User: The target is a glycoside hydrolase family protein from an unclassified Methylobacterium, possibly a single domain of it.

Target sequence: MLVKALGEFAGASVEKCITREILDPTYVAFLDLAYNIGSGAFCRSTVVRKFNAGDRRGACDALLLFNKAGGKVIPGLTARRERERALCLKGI

Starting binder: DIRDEAKSIKRNADLKGISRMVSGLTTAFKNIKTLPRSRRRLIVKNLGASILENFLGFFERREAAGKLTPEERRIMERTKRALKLAAAAQ

In silico complex, binder last:
Amino acid sequence: MLVKALGEFAGASVEKCITREILDPTYVAFLDLAYNIGSGAFCRSTVVRKFNAGDRRGACDALLLFNKAGGKVIPGLTARRERERALCLKGI
Amino acid sequence: DIRDEAKSIKRNADLKGISRMVSGLTTAFKNIKTLPRSRRRLIVKNLGASILENFLGFFERREAAGKLTPEERRIMERTKRALKLAAAAQ
């Protein structure tokens, strides 16, 4: 049930705005970002723009841009984005 | 203040959702090896851990501010136990 619900969130957020073949590590990294910033913001992001243009490494690097809460850089978000980037790169 | 009341109502609804998610992730990590090596298993290992880290951070900030309620403390402790299971599943 929980895994199914997370998959349905992914269909509503990641899969609907990604236009190129995507491998599981990159997909899960994107799903993690979409969970944290919302599906609308994810689909409008530099991450999606670069990925759909074929710039897979640039998309993974762009995950690092999402390290702020309330306008402030948050070290915990930076660490999470770095883990997401590492995961993302495994699927390019 | 209407804004303060709206924030309280939203926070209470979020707490119920957090509790439900912590329970689901606890079960998922306890049974992680029964999931096939697949997108779903990778989702649980990575997104699941990230979600639990968010919840713990939220509770720890409320504890530091002296605002942690007894119910929030019970959920925080469940979140800590789920994170131990997540670490063991790596």

Model: Every structure and binding outcome here is predicted, not measured.

User: What's the likely effect of N46Y in the binder?

Model: Likely a large gain in binding, so this mutant becomes the reference. Position 46, on the binder's third helix, lies against target V28 before and after. The aromatic ring probably covers that greasy side chain better than a small polar amide does. Binder I43 also gains contact with target G7 and A10.

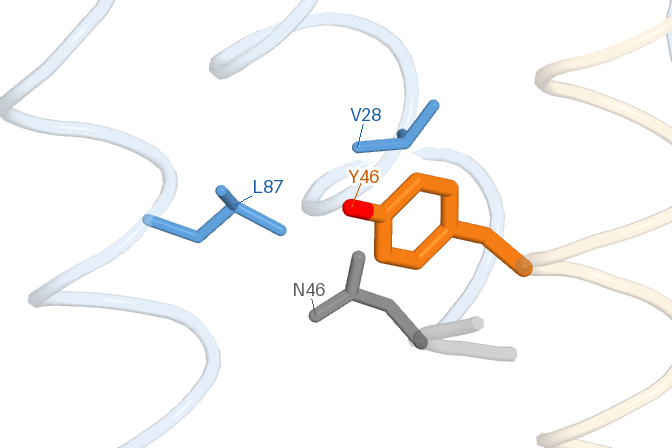
N46Y near target V28 and L87, with the old side chain gray, the new one orange and target residues blue. These views use one predicted model apiece and draw its polar contacts as dashes; the text counts only contacts that most of the models share.

User: How would R39H+Y46A compare with the reference?

Model: Far lower predicted affinity, with no reliable binding pose. In the reference, binder R39 forms a salt bridge with target D24, hydrogen-bonds to the I22 backbone and rests against Y27. Histidine is shorter and mostly neutral, while alanine removes the ring over target V28. Either could be responsible.

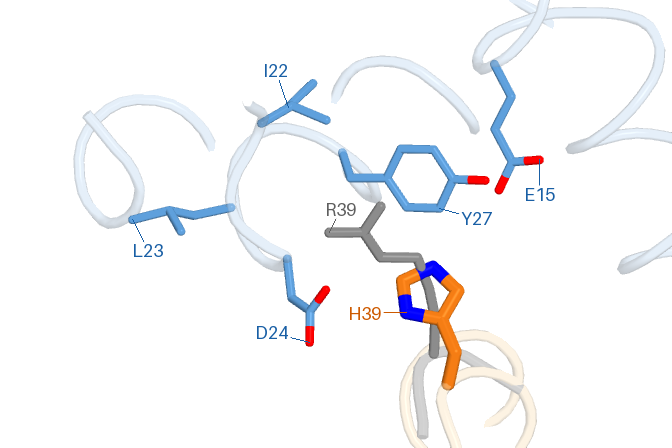
R39H with target E15, I22, D24 and Y27.

User: Does S50L+E53D enhance binding?

Model: No, predicted binding falls sharply. Binder S50 hydrogen-bonds to target D32; leucine touches D32, Y35 and R80 but has no hydroxyl to offer. Binder E53 pairs with target R80 and R83, whereas aspartate, one carbon shorter, keeps no steady contact. Both polar losses may matter.

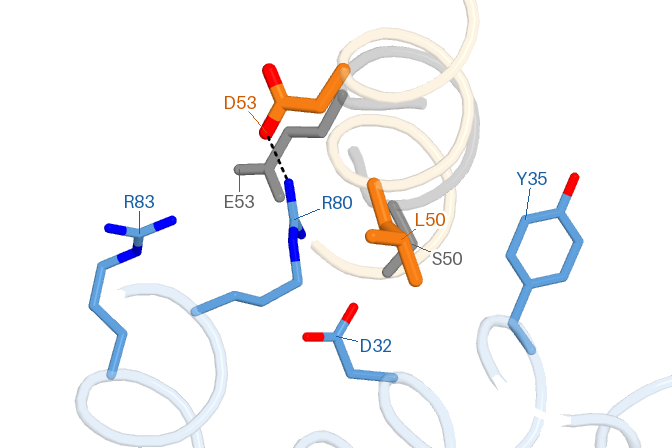
S50L+E53D with target D32, Y35, R80 and R83.

User: Would you estimate that L42Y+E53F strengthens, weakens or preserves binding?

Model: Weakens it greatly, by this estimate, leaving no dependable pose. Binder L42 fits against target D24 and V28, where tyrosine may be too bulky, and phenylalanine cannot replace E53's salt bridges. Their separate effects are unknown.

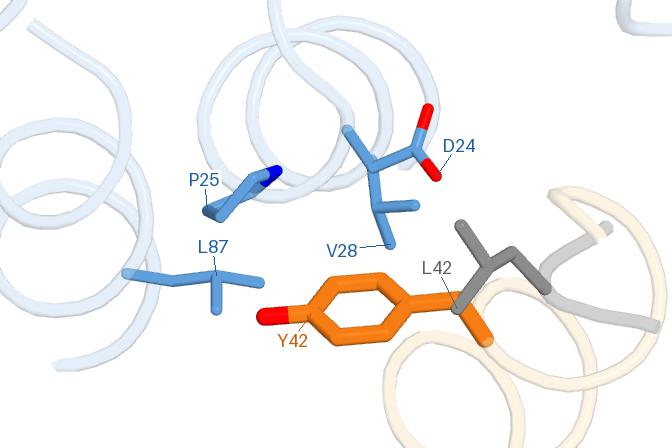
L42Y with target D24, P25 and V28.

User: I only have budget for mutants that improve binding. Does R39F qualify?

Model: It doesn't; predicted binding drops steeply and the binder finds no convincing placement. This single substitution isolates position 39. Phenylalanine could in principle lie against target Y27, so arginine's charge and hydrogen bonding are probably what count.

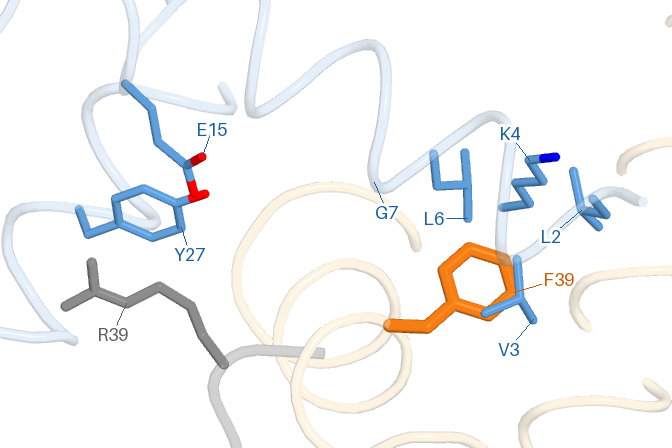
R39F laid onto the reference pose, with target L6, E15 and Y27.

User: Does K33H+S38E+I43E+N54D weaken or strengthen the association?

Model: It strengthens it in the prediction, and becomes the reference. Binder N54 hydrogen-bonded to target N36 and R80; D54 instead bonds to Y35 and forms a salt bridge with R80, adding an acid beside the target's arginines. That is a plausible source of the gain, though no substitution is isolated.

The others look less helpful. Binder E43 keeps only target L31 from isoleucine's broad contact, E38 sits near the like-charged target D24, and position 33 has no steady contact either way.

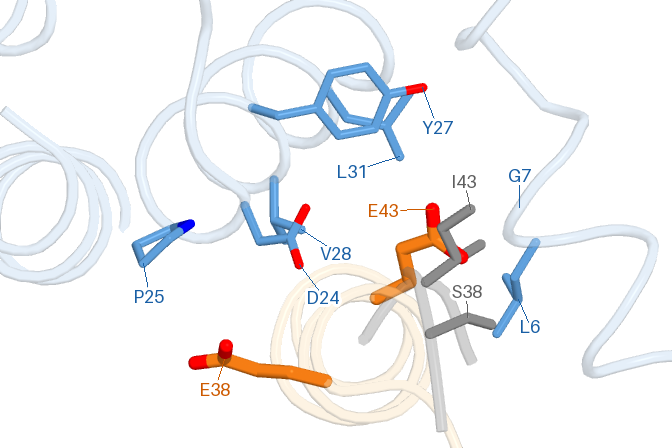
I43E and S38E with target L6, D24, Y27 and L31.

User: What's the likely effect of R39L+E43Y?

Model: Likely a large loss, with no trustworthy pose. Leucine gives up the salt bridge to target D24, echoing the earlier losses at position 39. Tyrosine might also crowd target L31, which E43 touches, but its share is unclear.

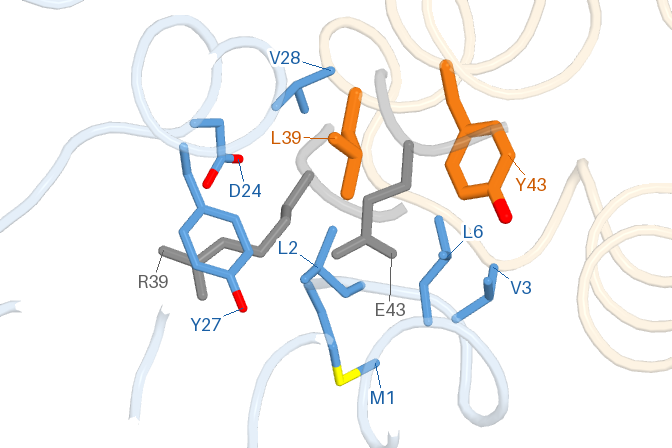
R39L+E43Y with target L6, D24, Y27 and V28.

User: How would the affinity of Y46E+S50K compare?

Model: Much lower than the reference, as modelled, and the pose becomes uncertain. Binder Y46 now lies against target R83 and L87, a surface glutamate would cover poorly. Binder S50 hydrogen-bonds to target D32 and R83 beside Y35 and R80, probably too tight and too positive a spot for lysine.

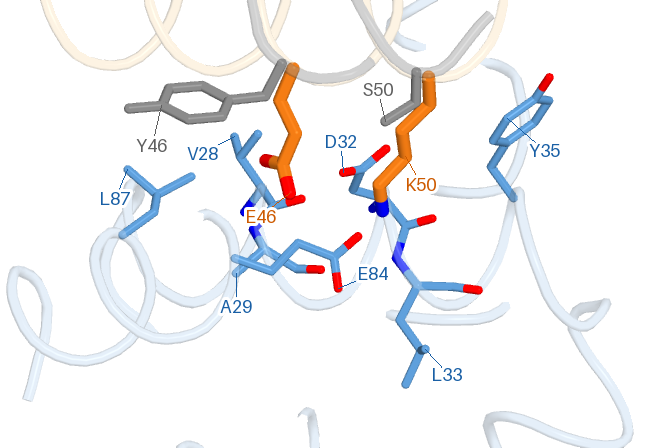
Y46E+S50K laid onto the reference pose, with target V28, D32, Y35 and L87.

User: Does A6V+R20K enhance binding?

Model: Yes, it is predicted to, and this mutant becomes the reference. On the binder's first helix, V6 just grazes target Y35, where alanine had no steady contact. Position 20, on the second helix, makes none before or after. These small changes don't clearly explain the gain.

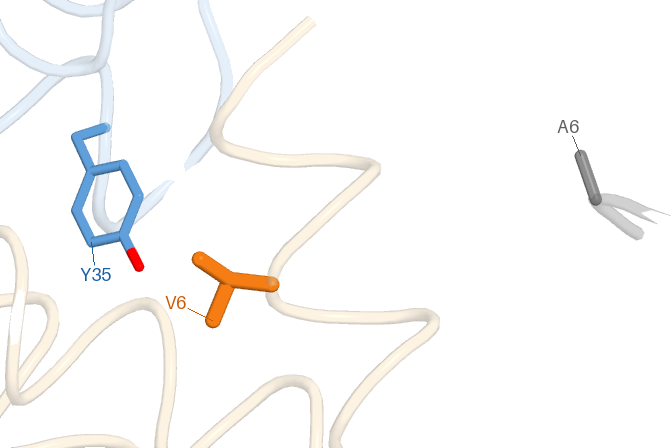
A6V beside target Y35, with the old binder laid onto the new pose.

User: What's your best estimate for L25R+A28R?

Model: It weakens binding greatly, by this estimate, with no credible pose. On the binder's second helix, L25 meets target L2 and A28 brushes target V3. Two long, charged side chains probably suit this hydrophobic patch badly.

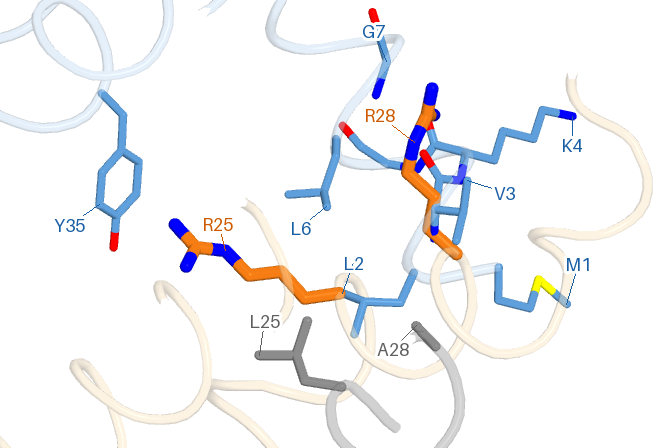
L25R+A28R laid onto the reference pose, with target L2, V3 and L6.

User: Does R3W+L42K qualify for my budget?

Model: It doesn't; computed binding goes far down. Binder W3 keeps arginine's hydrogen bond to the target Y35 backbone but trades contact with F9 for I37. Binder K42 gains a salt bridge with target D24 and loses leucine's contact with P25. A charge next to target V28 may cost more than that bridge returns, though either substitution could contribute.

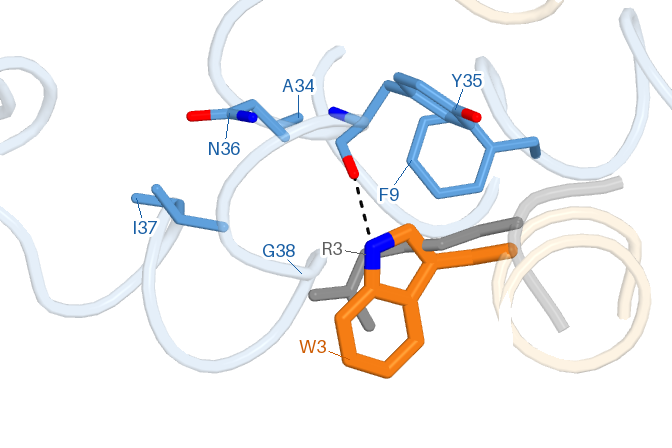
R3W with target F9, Y35, I37 and G38.

User: Does R81K weaken or strengthen the association?

Model: Neither, in the prediction, so the reference stays. Position 81, on the binder's fourth helix, has no steady target contact with either residue, and the charge is preserved.

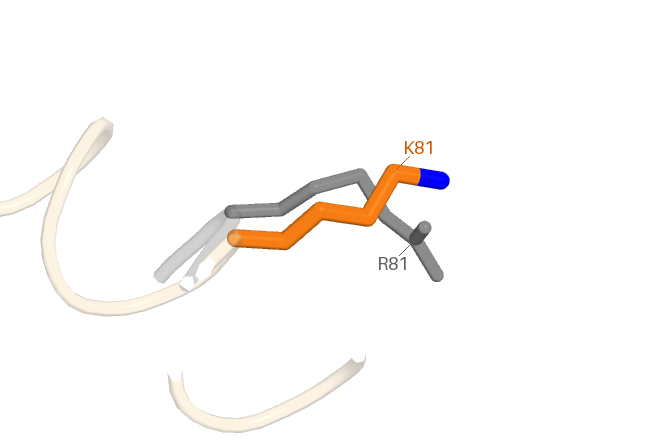
R81K, with no target residue close enough to draw.

User: What's the likely effect of L47K+S50M?

Model: Likely a large loss. Binder L47 nestles against target L6, L31 and D32. Lysine reaches the L6 backbone with a hydrogen bond, but brings a charge among leucines. M50 touches target D32, Y35 and R80 while losing serine's hydrogen bonds, much as leucine did. Both substitutions plausibly hurt.

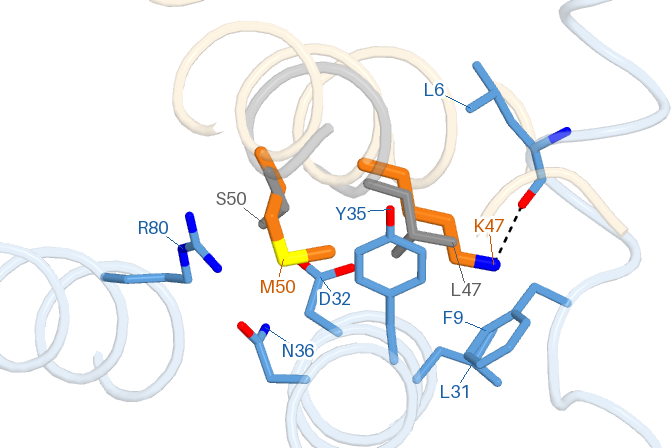
L47K+S50M with target L6, L31, D32, Y35 and R80.

User: How would R3W+A49Q compare with the reference?

Model: Comparable predicted affinity, so it isn't carried forward. Binder W3 lies against target F9 and Y35 without the backbone hydrogen bond, and Q49 makes fuller contact with target R83 than alanine did. Unless Q49 masks a cost, tryptophan is tolerated, which points to L42K in the earlier loss.

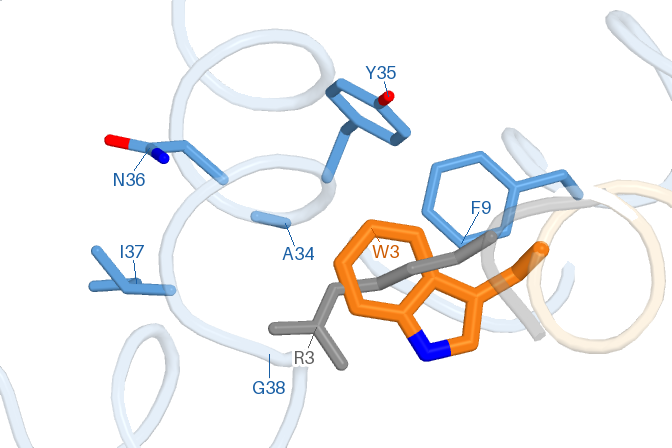
R3W with target F9, Y35 and G38.

User: Does V6D+L47I enhance binding?

Model: No, it sharply reduces predicted binding. Binder D6 loses valine's light touch on target Y35, and I47 keeps target L31 and D32 but lets go of L6. Binder I2 and R3 also lose target F9. Aspartate may unsettle the first helix, or isoleucine's branching may fit poorly.

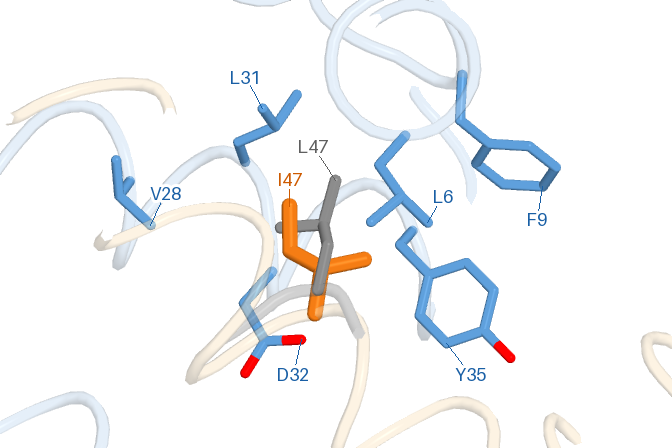
L47I with target L6, L31, D32 and Y35.

User: Does R40N strengthen, weaken or preserve binding?

Model: Preserves it, by this estimate, and the reference stays. Binder R40 only skims target G7, so little seems lost when asparagine makes no steady contact.

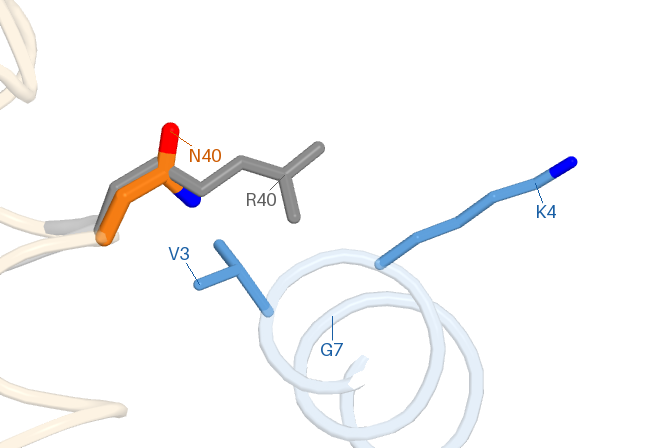
R40N with target V3, K4 and G7.

User: Does R61Q qualify as an improvement?

Model: It doesn't; predicted binding is flat. Neither residue at this third-helix position steadily touches the target, which probably explains why the charge is dispensable.

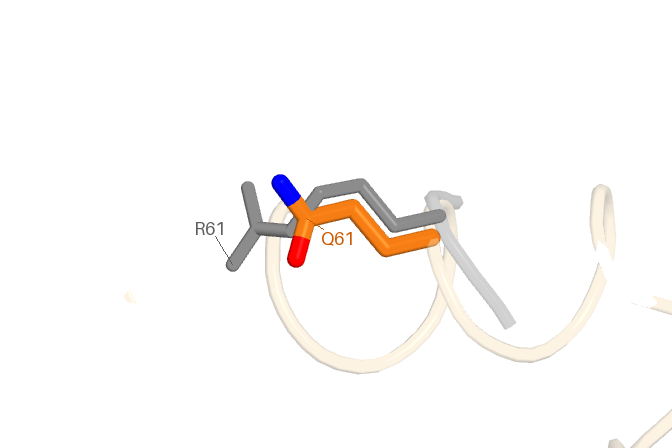
R61Q, with no target residue near enough to draw.

User: Which design is best overall?

Model: The one combining N46Y, K33H+S38E+I43E+N54D and A6V+R20K. It has a confidently modelled interface and is predicted to bind far better than the starting binder.

Final binder: DIRDEVKSIKRNADLKGISKMVSGLTTAFKNIHTLPRERRRLEVKYLGASILEDFLGFFERREAAGKLTPEERRIMERTKRALKLAAAAQ

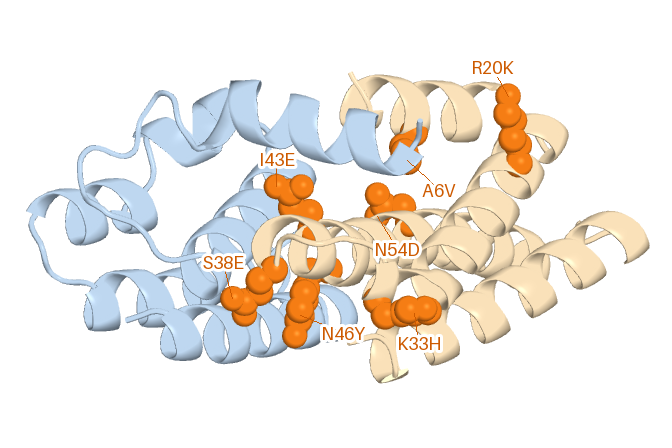
The final complex, with the target pale blue, the binder pale orange and side chains that differ from the start as orange spheres.

User: What does this target want from a binder?

Model: The predictions favor an interface carried by the binder's third helix. Single substitutions give the firmest evidence: arginine at 39, pairing with target D24 and E15, and tyrosine at 46, covering target V28, R83 and L87.

Combined substitutions suggest leucine at 42 against target P25 and V28, leucine at 47 against target L6 and L31, and a small hydrogen-bonding serine at 50 beside target D32. They also favor glutamate at 53 and perhaps aspartate at 54, facing target R80 and R83. On the flanks, binder L25 meets target L2, and the first helix meets target F9 and Y35.

The predictions argue against replacing R39, adding bulk at 50, shortening or neutralizing E53, and placing charges at 25, 28, 42, 46 or 47. Binder positions 40, 61 and 81 tolerate the substitutions tried but gain nothing from them.